Student: Which surface of the target does the binder cover?

Tutor: The target is a bacterial ABM domain-containing protein. The binder, a nanobody, covers charged helical surface, a proline-rich loop and the strand that follows it. The structures and their effects on binding are computed estimates that no experiment has tested.

Student: Here are the sequences, each numbered sequentially rather than by an antibody scheme.

Target: MLTVVAKLSAKPGRGDELAAILAEQVAAVVKAEPDCLVYRLHRSKKNPDLFLFYEQYRSDAAFDAHRKGPHLAAFRERRDPLVAGPPEVEFYLSSTD

Starting nanobody: QVQLVETGGGLVQTGGSLRLSCKASGRSIRDYVMGWFRQAPGKERDFVAKISWNGRTTTYADSVKGRFTISRDNASNMVYLLMNNLKPEDTAVYYCAAIYGGFSDAEDPEDYDYWGQGTQVTVSS

Co-folded model of the target and the binder:
Amino acid sequence: MLTVVAKLSAKPGRGDELAAILAEQVAAVVKAEPDCLVYRLHRSKKNPDLFLFYEQYRSDAAFDAHRKGPHLAAFRERRDPLVAGPPEVEFYLSSTD
Amino acid sequence: QVQLVETGGGLVQTGGSLRLSCKASGRSIRDYVMGWFRQAPGKERDFVAKISWNGRTTTYADSVKGRFTISRDNASNMVYLLMNNLKPEDTAVYYCAAIYGGFSDAEDPEDYDYWGQGTQVTVSS
Repeated sequence: MLTVVAKLSAKPGRGDELAAILAEQVAAVVKAEPDCLVYRLHRSKKNPDLFLFYEQYRSDAAFDAHRKGPHLAAFRERRDPLVAGPPEVEFYLSSTD
Repeated sequence: QVQLVETGGGLVQTGGSLRLSCKASGRSIRDYVMGWFRQAPGKERDFVAKISWNGRTTTYADSVKGRFTISRDNASNMVYLLMNNLKPEDTAVYYCAAIYGGFSDAEDPEDYDYWGQGTQVTVSS
């Protein structure tokens, strides 16, 4: 099981526009990817332009399929004019259970 | 879709220098981590260097640290590898590689989605 933390920043003041697109992305991933076990979007309490995804995948291969999938490619194109840069991604393994 | 083409390889004597270039097309590399790998005959494709999407962080294999410098020019969609003080063990095909996103630990070949065809570097004794 792979845990992924991804942070994504909107351009200044574009947070609400990005949020709408990311909500659609979450719905699409949850519907289309059974091996993506957790896919939760969060917005920073202090910075409305900063977002965090908390994600869990059954395997490394499941995450690779997610990032290469046509759903994500289409959303990446839509969000590109609104983001300050690409997602910053960190990987974790469960150390409990 | 990103296409990568390496140039600047060739034959050079021990102690010499070369500058490799990687031209990207299809998309801007602005949001990509860019890397250089090399493969000697009969060997695995080995990590050489990478540069973060914003250019602020560079990482080098221990064998090239202090001798090689990776750089990028996002405006021209170019990545470079300046290779100084070349040694016979640097002889290899050098590949430019790219992955979308801020992946700070992308040092294995399987981490990268896009690859060039490679350019030969030969360092003679």

The first trial is Ile99Val/Asp113Ser, both in the binder's CDR3. How does it compare with the parent, our best design so far?

Tutor: It ranks worse. In the parent, Asp113 forms salt bridges with the target's Arg67 and Lys68, while Ile99 only grazes Arg67. The variant has no reliable pose. Losing the negative charge is a plausible cause, though the substitutions are not separated.

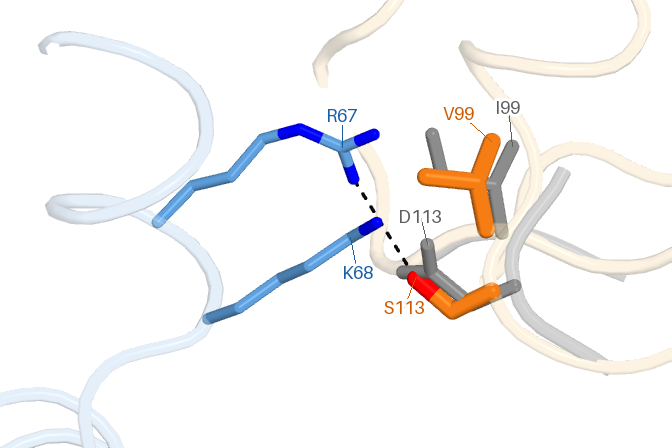
Asp113Ser/Ile99Val beside target Arg67 and Lys68, with old side chains gray, new ones orange and target residues blue. Dashes in these pictures mark polar contacts in a single prediction; the text goes by what most predictions agree on, which may be fewer bonds.

Student: What about Arg30Gln in CDR1, together with Asp113Thr?

Tutor: The calculation disfavors the pair and cannot place it with confidence. Binder Arg30 has only marginal contact with target Asp80. Threonine, like serine, cannot form salt bridges, so both trials suggest that position 113 needs its charge.

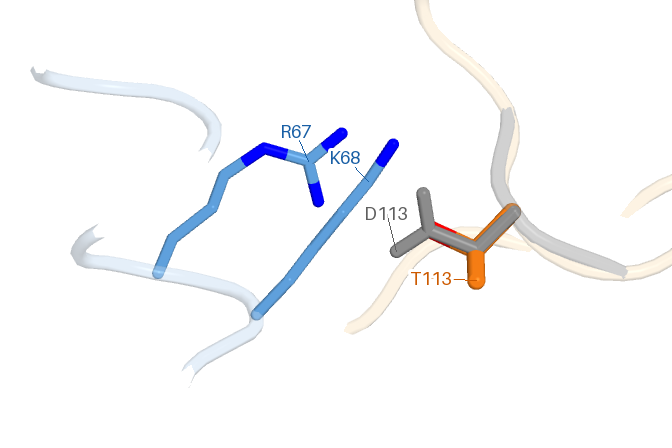
Asp113Thr near target Arg67 and Lys68, with the variant laid onto the parent's pose.

Student: And Tyr100His/Asp111Asn, in CDR3?

Tutor: The predicted effect is negative. Binder Tyr100 rests against target Arg76, Pro86 and Pro87, and Asp111 just brushes Arg67. No dependable pose emerges. Histidine's smaller, more polar ring may cover the prolines less well, but the lost charge could also matter.

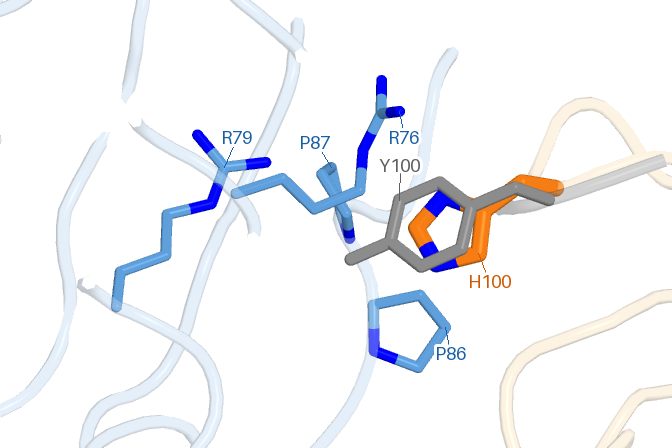
Tyr100His overlaid on the parent's pose, with target Arg76, Arg79, Pro86 and Pro87.

Student: How does Ser28Thr/Arg30Lys fare in CDR1?

Tutor: It ranks better and becomes the parent. Where Arg30 hardly reached target Asp80, Lys30 forms a salt bridge with it. Position 28 has no stable target contact either way. The shorter lysine may position its charge better, although threonine could contribute through loop shape.

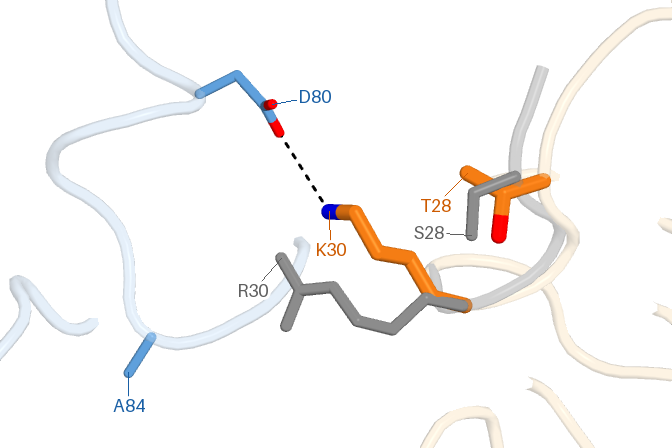
Arg30Lys/Ser28Thr with target Asp80 and Ala84.

Student: What happens with Arg27Tyr/Gly102Ile?

Tutor: It is far inferior by the score, and its placement is uncertain. The parent's Arg27, in CDR1, pairs with target Glu77. Gly102, in CDR3, makes backbone hydrogen bonds with the backbone of target Pro87 and Val89. Tyrosine removes the charge, and a branched isoleucine may obstruct that close approach. Either could be responsible.

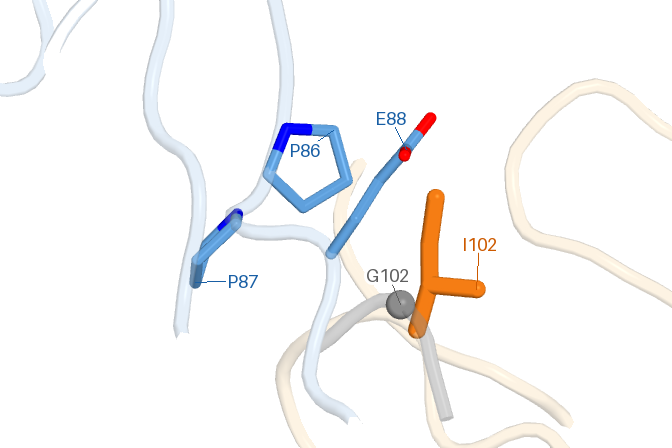
Gly102Ile beside target Pro86, Pro87 and Glu88.

Student: Does Asn54Asp, in CDR2, change anything?

Tutor: The ranking is about the same, so the parent stays. Neither side chain holds a contact with the target, and the added charge apparently finds no partner there.

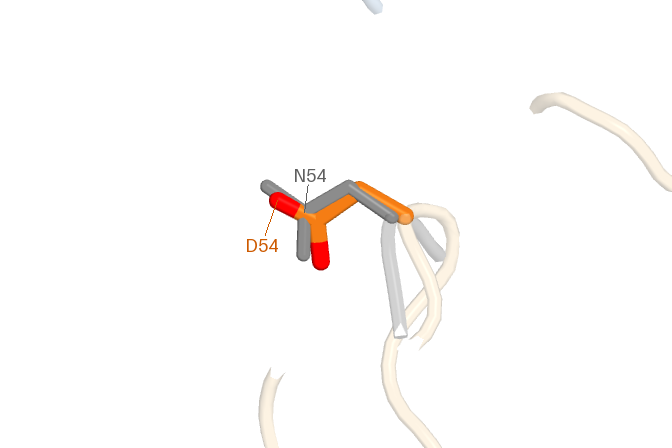
Asn54Asp, with no target residue close enough to draw.

Student: Then Trp53Arg/Ile99Val?

Tutor: This is strongly disfavored by the calculation. In CDR2, Trp53 lies against target Gly85, Pro86 and Glu88 and hydrogen-bonds to Glu88. Arginine might seem suited to that acid, but no convincing pose results. The flat indole is probably hard to replace on this loop. Still, Ile99Val appears in both this and the first trial, so it cannot be cleared.

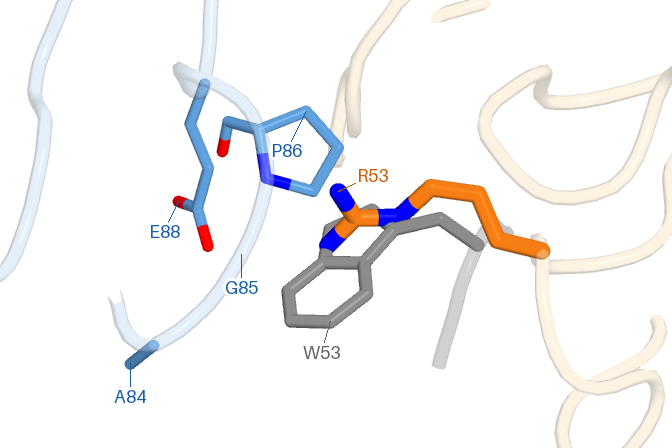
Trp53Arg with target Ala84, Gly85, Pro86 and Glu88.

Student: What does Ile99Leu/Phe103Ile do in CDR3?

Tutor: The predicted effect is roughly neutral, and it is not kept. Binder Phe103 contacts target Phe63, Val89 and Phe91; isoleucine retains Val89 and Phe91. Leu99 grazes Arg67 as before, while Trp53 loses its packing against Glu88. This suggests that the hydrophobic patch can accept a side chain without a ring.

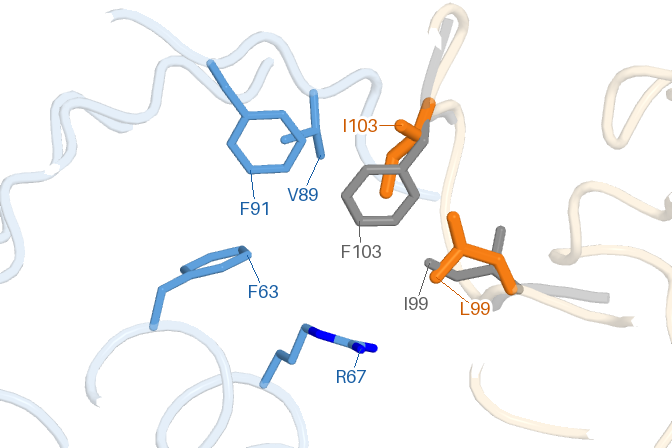
Phe103Ile/Ile99Leu with target Phe63, Arg67, Val89 and Phe91.

Student: And Asp31Ser/Tyr100Phe?

Tutor: It ranks far worse, with no trustworthy pose. Binder Asp31, in CDR1, sits against target Pro86 but close to the like charge of Asp80. Serine should relieve that repulsion, perhaps at the cost of packing. Phenylalanine keeps Tyr100's ring and drops its hydroxyl, for which no hydrogen bond is evident. The contacts leave so large a drop unexplained.

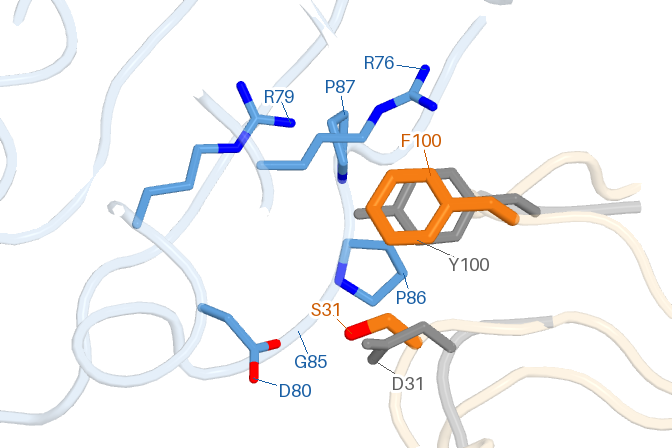
Tyr100Phe/Asp31Ser with target Arg76, Arg79, Asp80, Gly85, Pro86 and Pro87.

Student: How about Lys30Tyr/Phe103Arg?

Tutor: The predicted effect is strongly negative, and the binding arrangement is unresolved. Tyrosine cannot reproduce Lys30's salt bridge with target Asp80. Arginine would bring charge to the hydrophobic patch around Val89 and Phe91, near the positive Arg67. Both are plausible liabilities.

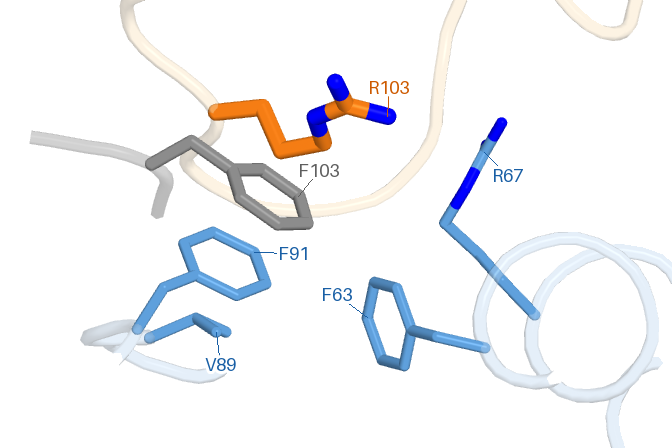
Phe103Arg among target Phe63, Arg67, Val89 and Phe91.

Student: What is the result for Gly101Asp, in CDR3?

Tutor: By the score it is much inferior. Gly101 only skims target Pro86 and Pro87, yet this substitution alone leaves the model unable to settle on a pose. There may be no room for a charged side chain, or the loop may need glycine's backbone freedom. A light contact can still mark a sensitive position.

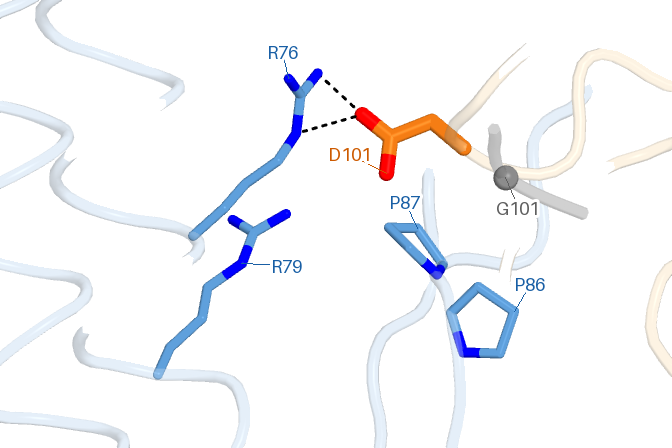
Gly101Asp near target Arg76, Arg79, Pro86 and Pro87.

Student: And Ala106Val, further along that loop?

Tutor: The calculation favors it, and it joins the parent. Neither alanine nor valine steadily touches the target, but binder Ile99 now packs against target Arg67. The larger side chain may act indirectly by adjusting CDR3.

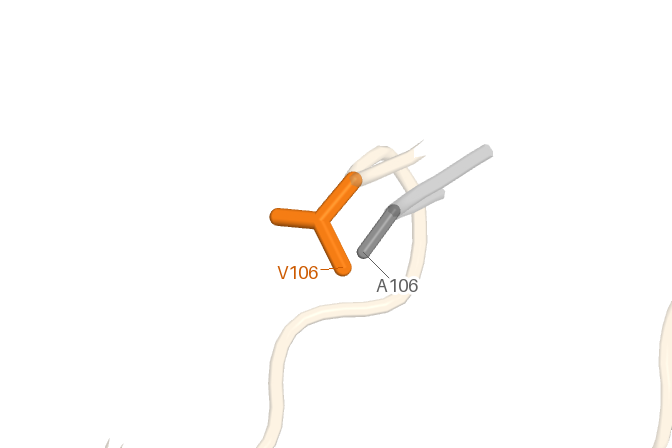
Ala106Val, with no target residue within drawing range.

Student: What comes of Asp31His/Ser104Gly?

Tutor: It ranks about level with the parent and is not adopted. His31 replaces the like-charge encounter with a hydrogen bond to target Asp80, and lies against Gly85 as well as Pro86. In CDR3, Gly104 gives up serine's faint contact with Val89. The effects may cancel, or both may be small.

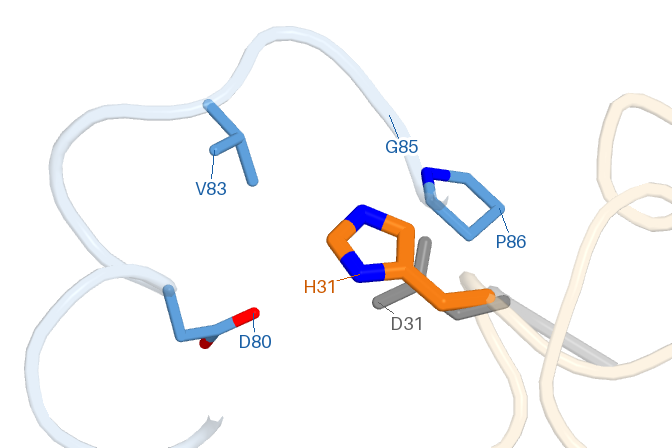
Asp31His with target Asp80, Val83, Gly85 and Pro86.

Student: How does Tyr32Leu do in CDR1?

Tutor: It ranks worse. Neither residue has a lasting target contact, but binder Arg27 loses its salt bridge with target Glu77. I infer that tyrosine helps hold CDR1 in shape.

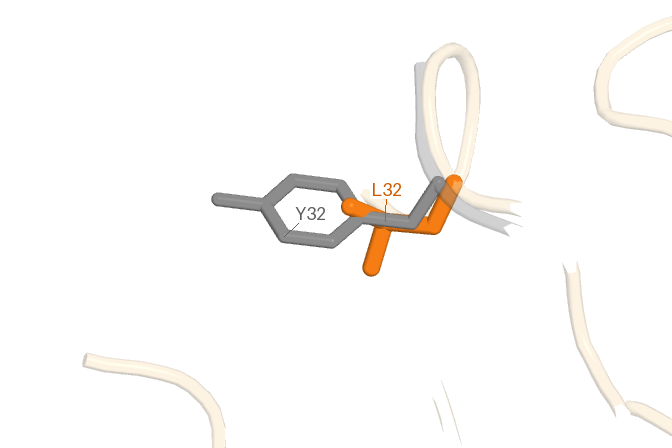
Tyr32Leu, with no target residue near enough to show.

Student: What about Val33Thr in CDR1 with Asp108Glu in CDR3?

Tutor: The pair is superior by the score and is carried forward. Neither position steadily contacts the target before or after, so the contacts do not explain the gain, and neither substitution can take the credit alone.

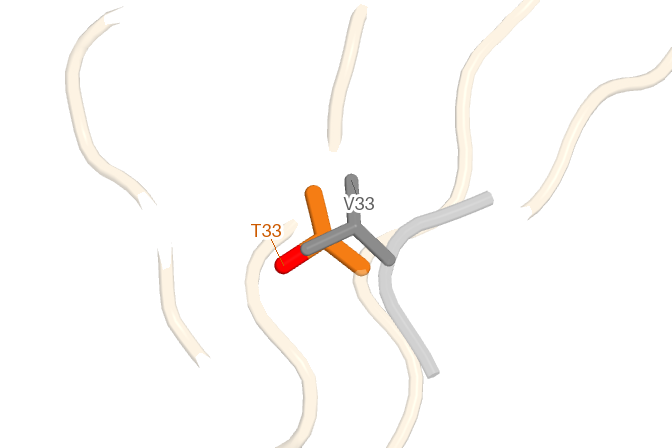
Val33Thr, with no target residue close enough to appear.

Student: And Glu110Ser, in CDR3?

Tutor: The predicted effect is negligible, and the parent stands. Neither side chain engages the target consistently, so this charge seems dispensable.

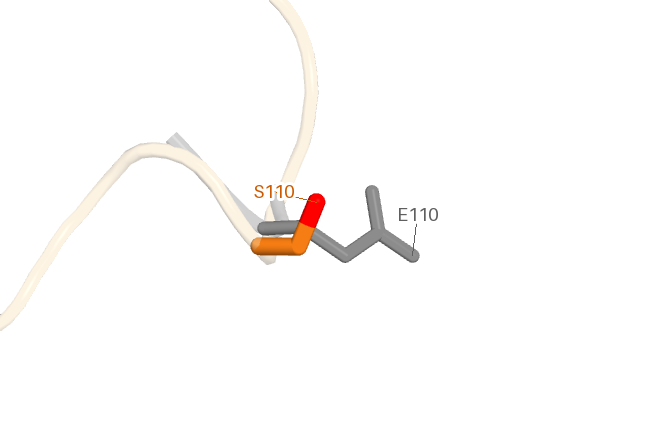
Glu110Ser, with no target residue in drawing range.

Student: Which design is best overall?

Tutor: The one carrying Ser28Thr/Arg30Lys/Val33Thr/Ala106Val/Asp108Glu. It ranks far better than the start, and its predicted interface is moderately confident.

Final nanobody: QVQLVETGGGLVQTGGSLRLSCKASGRTIKDYTMGWFRQAPGKERDFVAKISWNGRTTTYADSVKGRFTISRDNASNMVYLLMNNLKPEDTAVYYCAAIYGGFSDVEEPEDYDYWGQGTQVTVSS

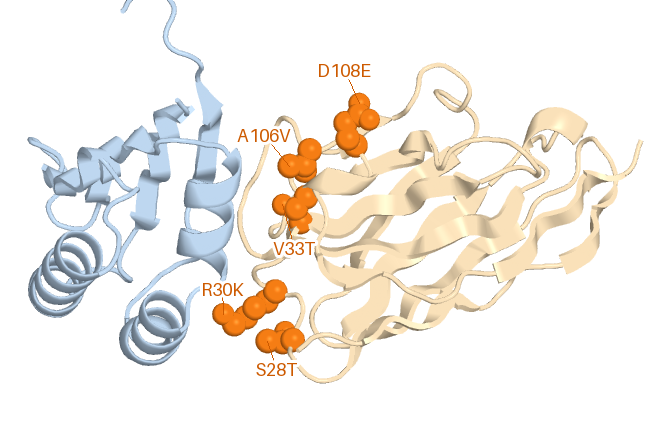
The final complex, with the target pale blue, the binder pale orange and side chains that differ from the start as orange spheres.

Student: What does this target want from a binder?

Tutor: The predictions favor complementary charges along the helices: binder Arg27 facing target Glu77, Lys30 facing Asp80, and Asp113 facing Arg67 and Lys68, despite the nearby target Asp64. Over the proline-rich loop they favor binder Trp53 and Tyr100, with Gly101 and Gly102 apparently letting the backbones meet. Binder position 103 suits a hydrophobic side chain against target Val89 and Phe91, with isoleucine seemingly tolerated as well as phenylalanine.

They argue against removing those paired charges, replacing the aromatics at 53 and 100, enlarging the glycines or putting charge at 103, though most of that evidence comes from paired substitutions. Residues outside the interface count too: the predictions favor keeping Tyr32 and placing valine at 106, probably for their influence on the binding loops.